# A nanobody against a DUF985 domain-containing protein

We began with a 118-residue nanobody lying across loops and short helical stretches of its target, a DUF985 domain-containing protein.

Target: MNEKNSEYWIKNLGLIPHPEGGYYKSTYDSNSIFSDSDMVDIGKKRKLYTSIYFLLRSEDISHFHRLKSDELWYYHGGSSLTVHVIDERGEYSELKLGLNIEQGEEPQVLVPKNSIFGSSVMEEGTFSLVGCMVSPGFDFEDFELFDQEELLKEYPQHEKIIRKIALQSK

Starting nanobody: QVQLVESGGGLVQAGGSLRLSCAASGSISSIRDIGWYRQAPGKERELVAAIYSLVDFTYYADSVKGRFTISRDNAKNTVYLQMNSLKPEDTAVYYCAARISLSGEKYWGQGTQVTVSS

Modelled complex:
Amino acid sequence: MNEKNSEYWIKNLGLIPHPEGGYYKSTYDSNSIFSDSDMVDIGKKRKLYTSIYFLLRSEDISHFHRLKSDELWYYHGGSSLTVHVIDERGEYSELKLGLNIEQGEEPQVLVPKNSIFGSSVMEEGTFSLVGCMVSPGFDFEDFELFDQEELLKEYPQHEKIIRKIALQSK
Amino acid sequence: QVQLVESGGGLVQAGGSLRLSCAASGSISSIRDIGWYRQAPGKERELVAAIYSLVDFTYYADSVKGRFTISRDNAKNTVYLQMNSLKPEDTAVYYCAARISLSGEKYWGQGTQVTVSS
Repeated sequence: MNEKNSEYWIKNLGLIPHPEGGYYKSTYDSNSIFSDSDMVDIGKKRKLYTSIYFLLRSEDISHFHRLKSDELWYYHGGSSLTVHVIDERGEYSELKLGLNIEQGEEPQVLVPKNSIFGSSVMEEGTFSLVGCMVSPGFDFEDFELFDQEELLKEYPQHEKIIRKIALQSK
Repeated sequence: QVQLVESGGGLVQAGGSLRLSCAASGSISSIRDIGWYRQAPGKERELVAAIYSLVDFTYYADSVKGRFTISRDNAKNTVYLQMNSLKPEDTAVYYCAARISLSGEKYWGQGTQVTVSS
């Protein structure tokens, strides 16, 4: 019981609320600029990469959102975290980020670009601290949030997870 | 389906203020965010501020933080950009754009010129 709690990390790393849910802080970004004629989805200049700390408590949800870049997730501490993914074909999968290899967890996972994804901490009373790296680098121009009604209309077959992870419709 | 009309641009002295308006009409329930972009001559269009419908979150580019404020009046379906302490480098055509849910498609206004004289 000597591990630091979520409040310790939020305070000492200077984490702030993320619009998707949870807490984050930007750590590193590239000084180099990416302009990729081969990646037509973006069509604009971006940093080569950006990275953050990300912390999610058991009571938090990282709500379903989409980016135009790949995102690598790296376990750092706390409980394992499940990344919930609806891919470009509409197929649902889970990526389990953690250290319990024999339980199918991986210390590092990739969320492919254009996925609709969110995350949750399955264990109660705890948190997960992770690193996230986005390449080409993150820009709010690419950041899309979704509510339950619109996702249920498009993906009724995934109702259970959508009701758990997506933002409530206003 | 979504139409956006900007207004409020003009000529202003450095240090002055302007308030831009972006009035939305049409299928406005599908809008997930509205952003203000600007494009100076010879530069790429850049996002300067955004407001999201699903969460209480606003974004500001570093170049405008503390000087610009984005806000929304839901009764009028209008998003505002209050621009204070204007600098000559803020001179640009300002556009609003609305992003539509799931498709990710953007609808753009016609743009309004802001000119800040030194």

Every structure, gain, loss and tie here was computed rather than measured. Numbering is sequential along each chain, not by an antibody scheme.

The binder's CDR2 supplied much of the hydrophobic contact: Y52, F57 and Y59 gathered around target F140, while L54 and V55 rested on target L145 and L167. In CDR1, R32 formed salt bridges with target D147 and E150. In CDR3, R99 hydrogen-bonded to the target's backbone, and L102 lay against target F146, E150 and E154. Framework residues Y37 and L47 met target E141.

## Y52→G

The short version for Y52→G: likely worse binding. The tyrosine had hydrogen-bonded to the backbone of target F140 and leaned on F143. Glycine kept no stable contact, and binder L54 lost target L145 and F146, suggesting that the damage spread along the loop.

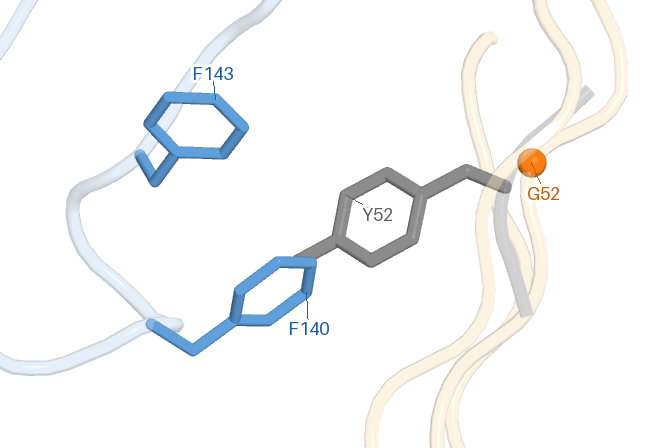
Y52→G beside target F140 and F143, with the old side chain gray, the new residue orange and target residues blue. Dashes in these pictures mark polar contacts in a single prediction; the discussion ignores those that don't recur across predictions.

## Y52→H

The binder with Y52→H was a weaker predicted hit than the parent sequence. Histidine traded the tyrosine's contacts for a hydrogen bond to the backbone of target L145, and binder L54 again lost target L145 and F146. A smaller, polar ring seemed a poor replacement among these hydrophobic neighbors.

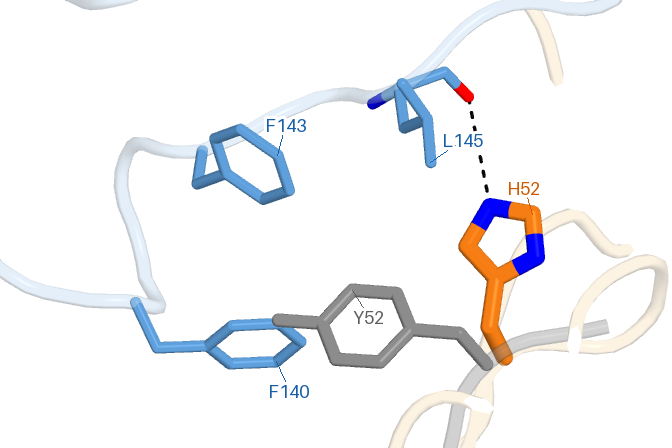
Y52→H with target F140, F143 and L145.

## R99→I + L102→G + S103→R

Following R99→I + L102→G + S103→R, the target was expected to be bound far worse. The complex could not be modelled reliably, so the new contacts were unknown. Removing both the hydrogen-bonding group of R99 and the bulk of L102 plausibly unseated CDR3, though no single substitution could be blamed.

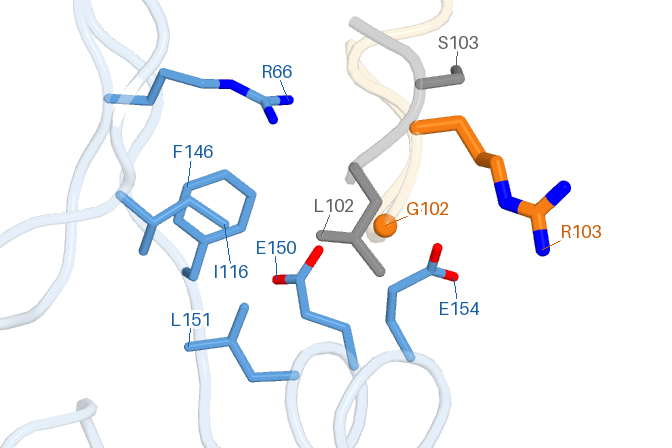
L102→G + S103→R with target R66, F146, E150 and E154.

## R32→N + D33→F + S103→Q

The takeaway for R32→N + D33→F + S103→Q: predicted binding deteriorated. Arginine's salt bridges to target D147 and E150 gave way to a hydrogen bond with E150, and neither F33 nor Q103 found a lasting partner. Losing positive charge beside an acidic patch may have mattered, even though binder R99 gained a salt bridge to target E144.

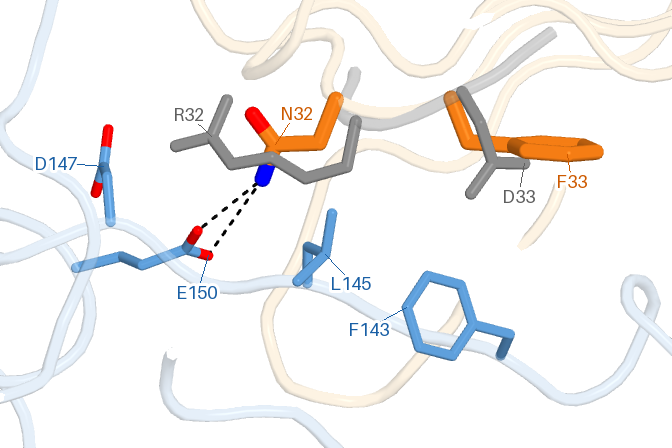
R32→N + D33→F with target F143, D147 and E150.

## R99→S

R99→S likely made the nanobody a looser binder than the parent sequence. Arginine had hydrogen-bonded to the backbone of target E141 and F143 and lain along E144. Serine held none of these, presumably because it was too short to reach.

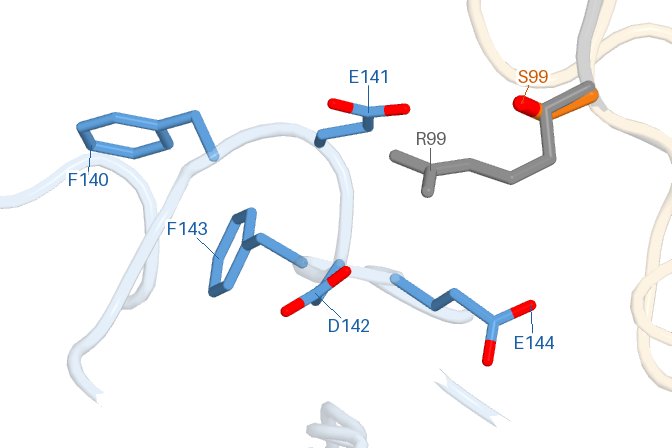
R99→S with target E141, F143 and E144.

## Y52→L + F57→Y + K106→E

In short, Y52→L + F57→Y + K106→E likely changed binding little. Leucine replaced the tyrosine's contacts with packing against target F140, Y57 kept target P19 and F140, and E106 gave up the lysine's glancing contact with target E141. A tie could have hidden opposing effects, and the starting design remained the parent sequence.

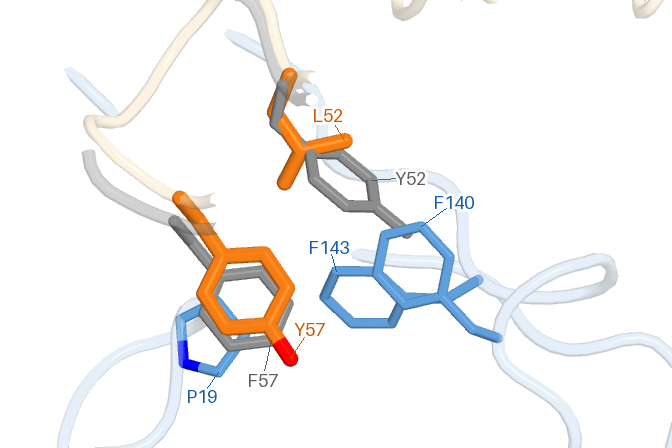
Y52→L + F57→Y with target P19, F140 and F143.

## V55→Y

The binder with V55→Y was a far weaker predicted hit. Valine had nestled against target L145 and L167, whereas the variant had no dependable placement on the target. A large ring may simply not have fitted there.

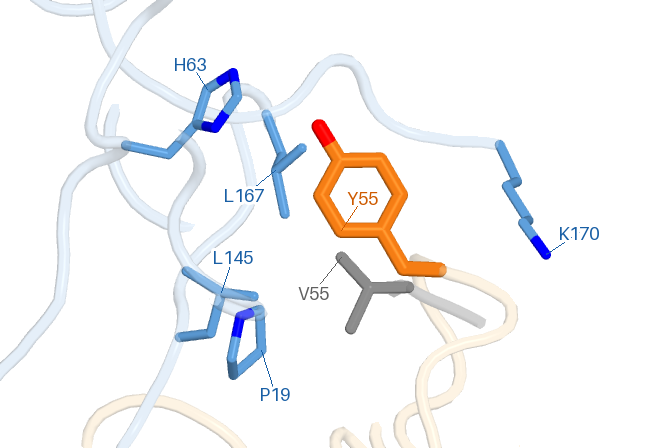
V55→Y with target P19, L145 and L167.

## Y52→A + R99→K + L102→A

Following Y52→A + R99→K + L102→A, binding was predicted to be far poorer, and no trustworthy complex emerged. The alanines removed side chains that had covered target F143 and F146, a plausible cause. The lysine's own effect could not be separated out.

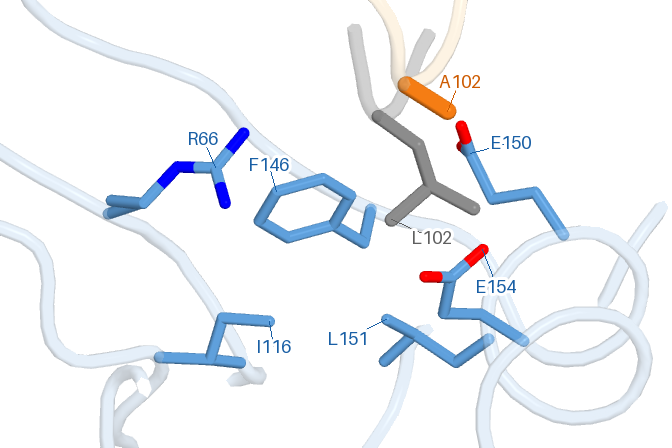
L102→A with target R66, F146, E150 and E154.

## Y52→L

The takeaway for Y52→L alone: predicted binding improved. Leucine gave up the hydrogen bond to target F140 and packed against that residue instead, joined by binder A50. Binder R99 exchanged its bonds to the backbone of target E141 and F143 for a salt bridge with E144. Set beside glycine, histidine and tyrosine, this suggested that position 52 preferred moderate, nonpolar bulk. This variant became the parent sequence.

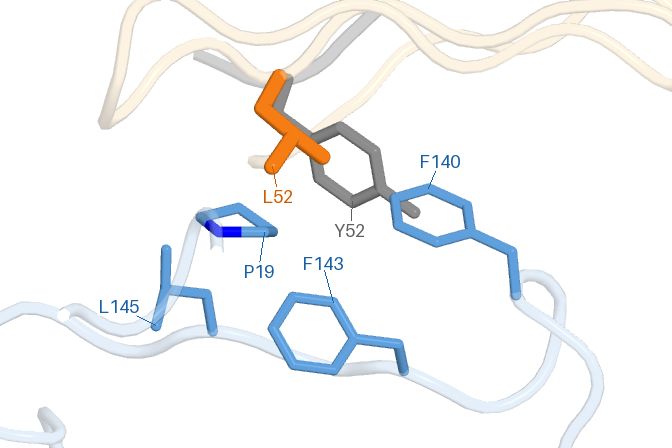
Y52→L with target P19, F140, F143 and L145.

## F57→Y

F57→Y likely made the binder neither tighter nor looser, and it was not kept. Both rings rested on target P19 and F140, so the hydroxyl apparently added little. This also hinted that K106→E had cancelled the leucine's benefit in the earlier combination, perhaps by placing negative charge near target E141.

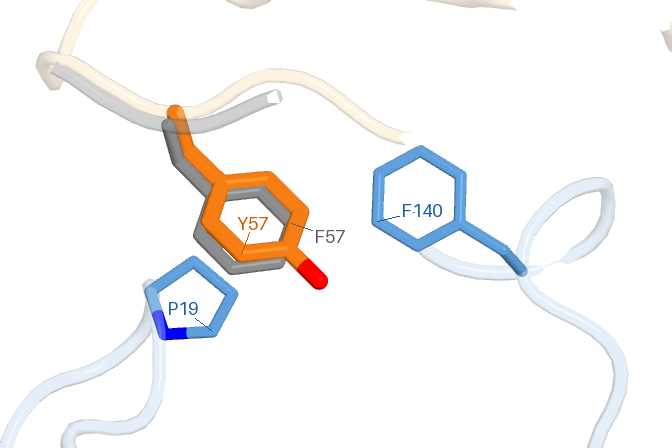
F57→Y with target P19 and F140.

## A50→G + R99→K + S101→G

The short version for A50→G + R99→K + S101→G: likely better binding. Arginine had paired with target E144 and bonded to the backbone of L145, while lysine bonded to the backbone of target E141. G50 lost the alanine's contact with target F140, and position 101 stayed peripheral. Binder R32 shifted from target D147 toward E144 and F146, approaching the like-charged target R66. These mixed changes did not clearly explain the gain or single out a substitution. All three were carried forward.

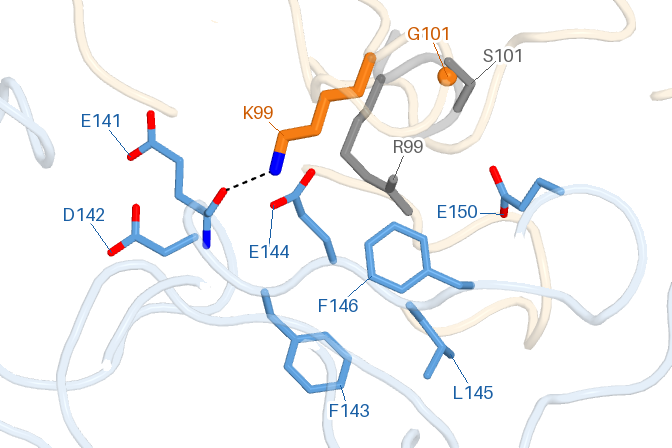
R99→K + S101→G with target E141, E144, L145 and E150.

## D33→T

The binder with D33→T was a stronger predicted hit than the parent sequence. Aspartate and threonine both only grazed target F143, but binder R32 left target E144 and R66 and recovered its salt bridge with D147, while binder L102 gained target L151. Removing a neighboring negative charge may have freed the arginine and eased repulsion from this acidic surface. T33 joined the parent sequence.

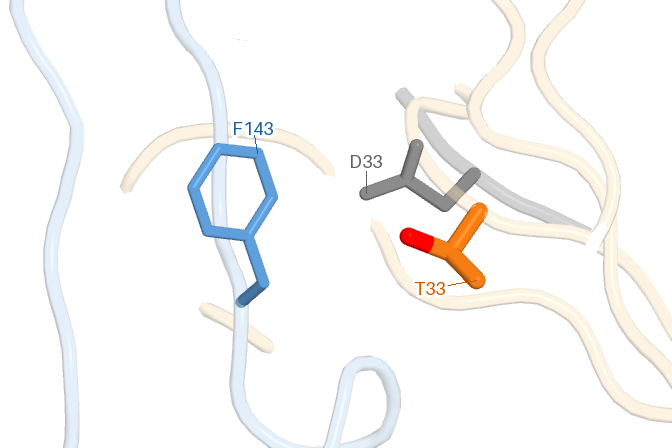
D33→T with target F143.

## F57→I

Following F57→I, the target was expected to be bound worse. Isoleucine kept target P19 but lost F140, although binder L52 picked up contact with that residue. A flat aromatic ring probably spanned the two better than a short, branched chain could.

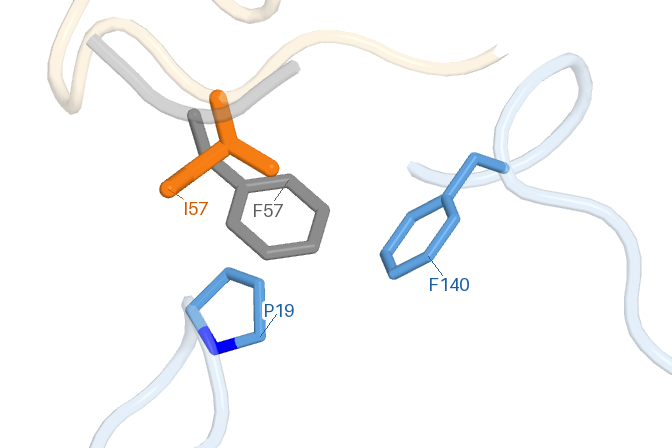
F57→I with target P19 and F140.

## Y59→L

The takeaway for Y59→L: predicted binding deteriorated sharply. Leucine still touched target F140, as tyrosine had, and binder K106 even gained a salt bridge with target E141. The contacts therefore did not explain the drop, though ring-against-ring packing may have mattered.

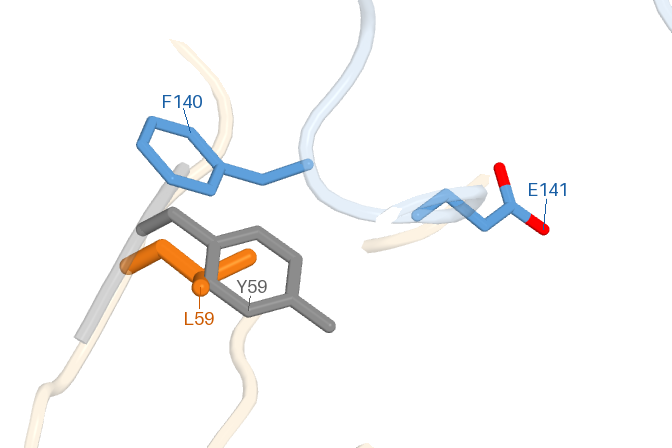
Y59→L with target F140 and E141.

## F57→W

F57→W likely left the binder about as tight as the parent sequence, which kept its phenylalanine. Tryptophan covered the same target residues, P19 and F140, consistent with a position that favored an aromatic ring but tolerated different sizes.

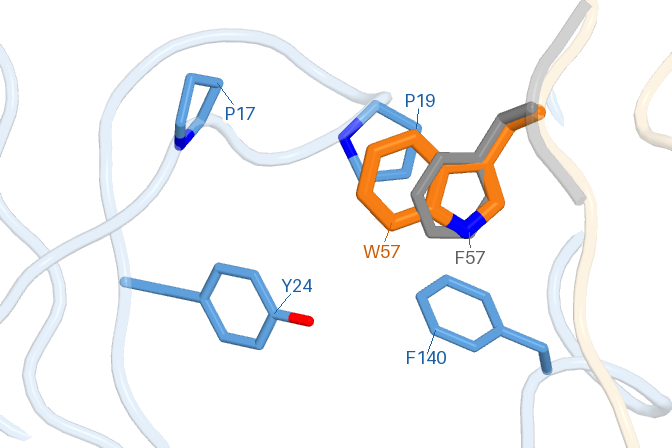
F57→W with target P17, P19, Y24 and F140.

## L52→V + L54→K + K99→Y

In short, L52→V + L54→K + K99→Y likely bound far worse. At position 52, valine kept target F143 but exchanged P19 for L145. K54 formed salt bridges with target D147 and E150 but lost the leucine's contact with target F146, and binder R32 lost target D147. Y99 merely brushed target E141, where lysine had hydrogen-bonded. The new salt bridges apparently could not repay these losses, though each substitution's share was unknown.

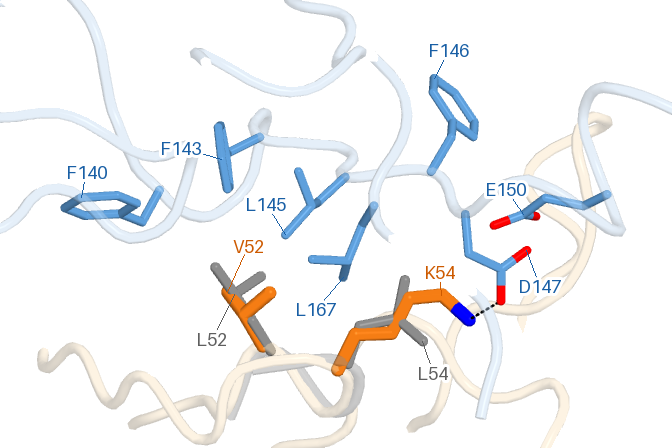
L52→V + L54→K with target F143, F146, D147 and E150.

## D33→T + A50→G + Y52→L + R99→K + S101→G

The best design overall carried these five substitutions and was predicted to bind far better than the start, with a confidently modelled interface.

Final nanobody: QVQLVESGGGLVQAGGSLRLSCAASGSISSIRTIGWYRQAPGKERELVAGILSLVDFTYYADSVKGRFTISRDNAKNTVYLQMNSLKPEDTAVYYCAAKIGLSGEKYWGQGTQVTVSS

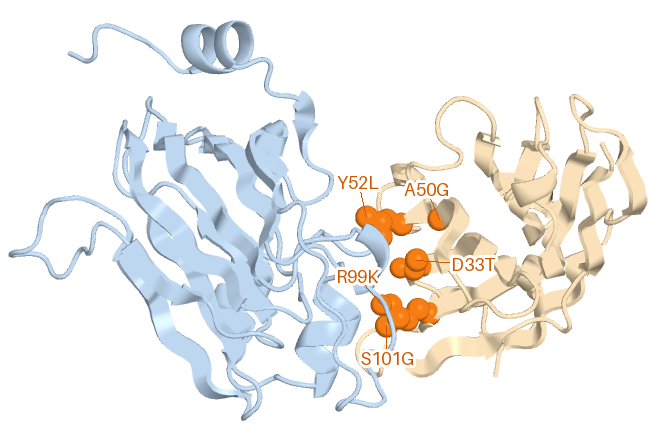
The final complex, with the target pale blue, the binder pale orange and side chains that differ from the start as orange spheres.

So what did this target want? The predictions favored a hydrophobic CDR2 surface around target P19, F140 and F143, with leucine at binder position 52, an aromatic ring at 57 and tyrosine at 59. The best design also retained L54 and V55 against target L167, L102 against target F146, and Y37 and L47 against target E141, although of these only V55 was tested alone.

Around that core, the predictions favored long, positive side chains facing the acidic surface: binder R32 toward target D147 and E150, and lysine or arginine at 99 toward target E141 and E144. At binder position 33, they preferred neutral threonine to aspartate.

They disfavored glycine or histidine at 52, a bulky ring at 55, aliphatic replacements at 57 or 59, a short side chain at 99, and combinations that stripped L102. Extra salt bridges did not rescue predicted binding when the hydrophobic core was disturbed.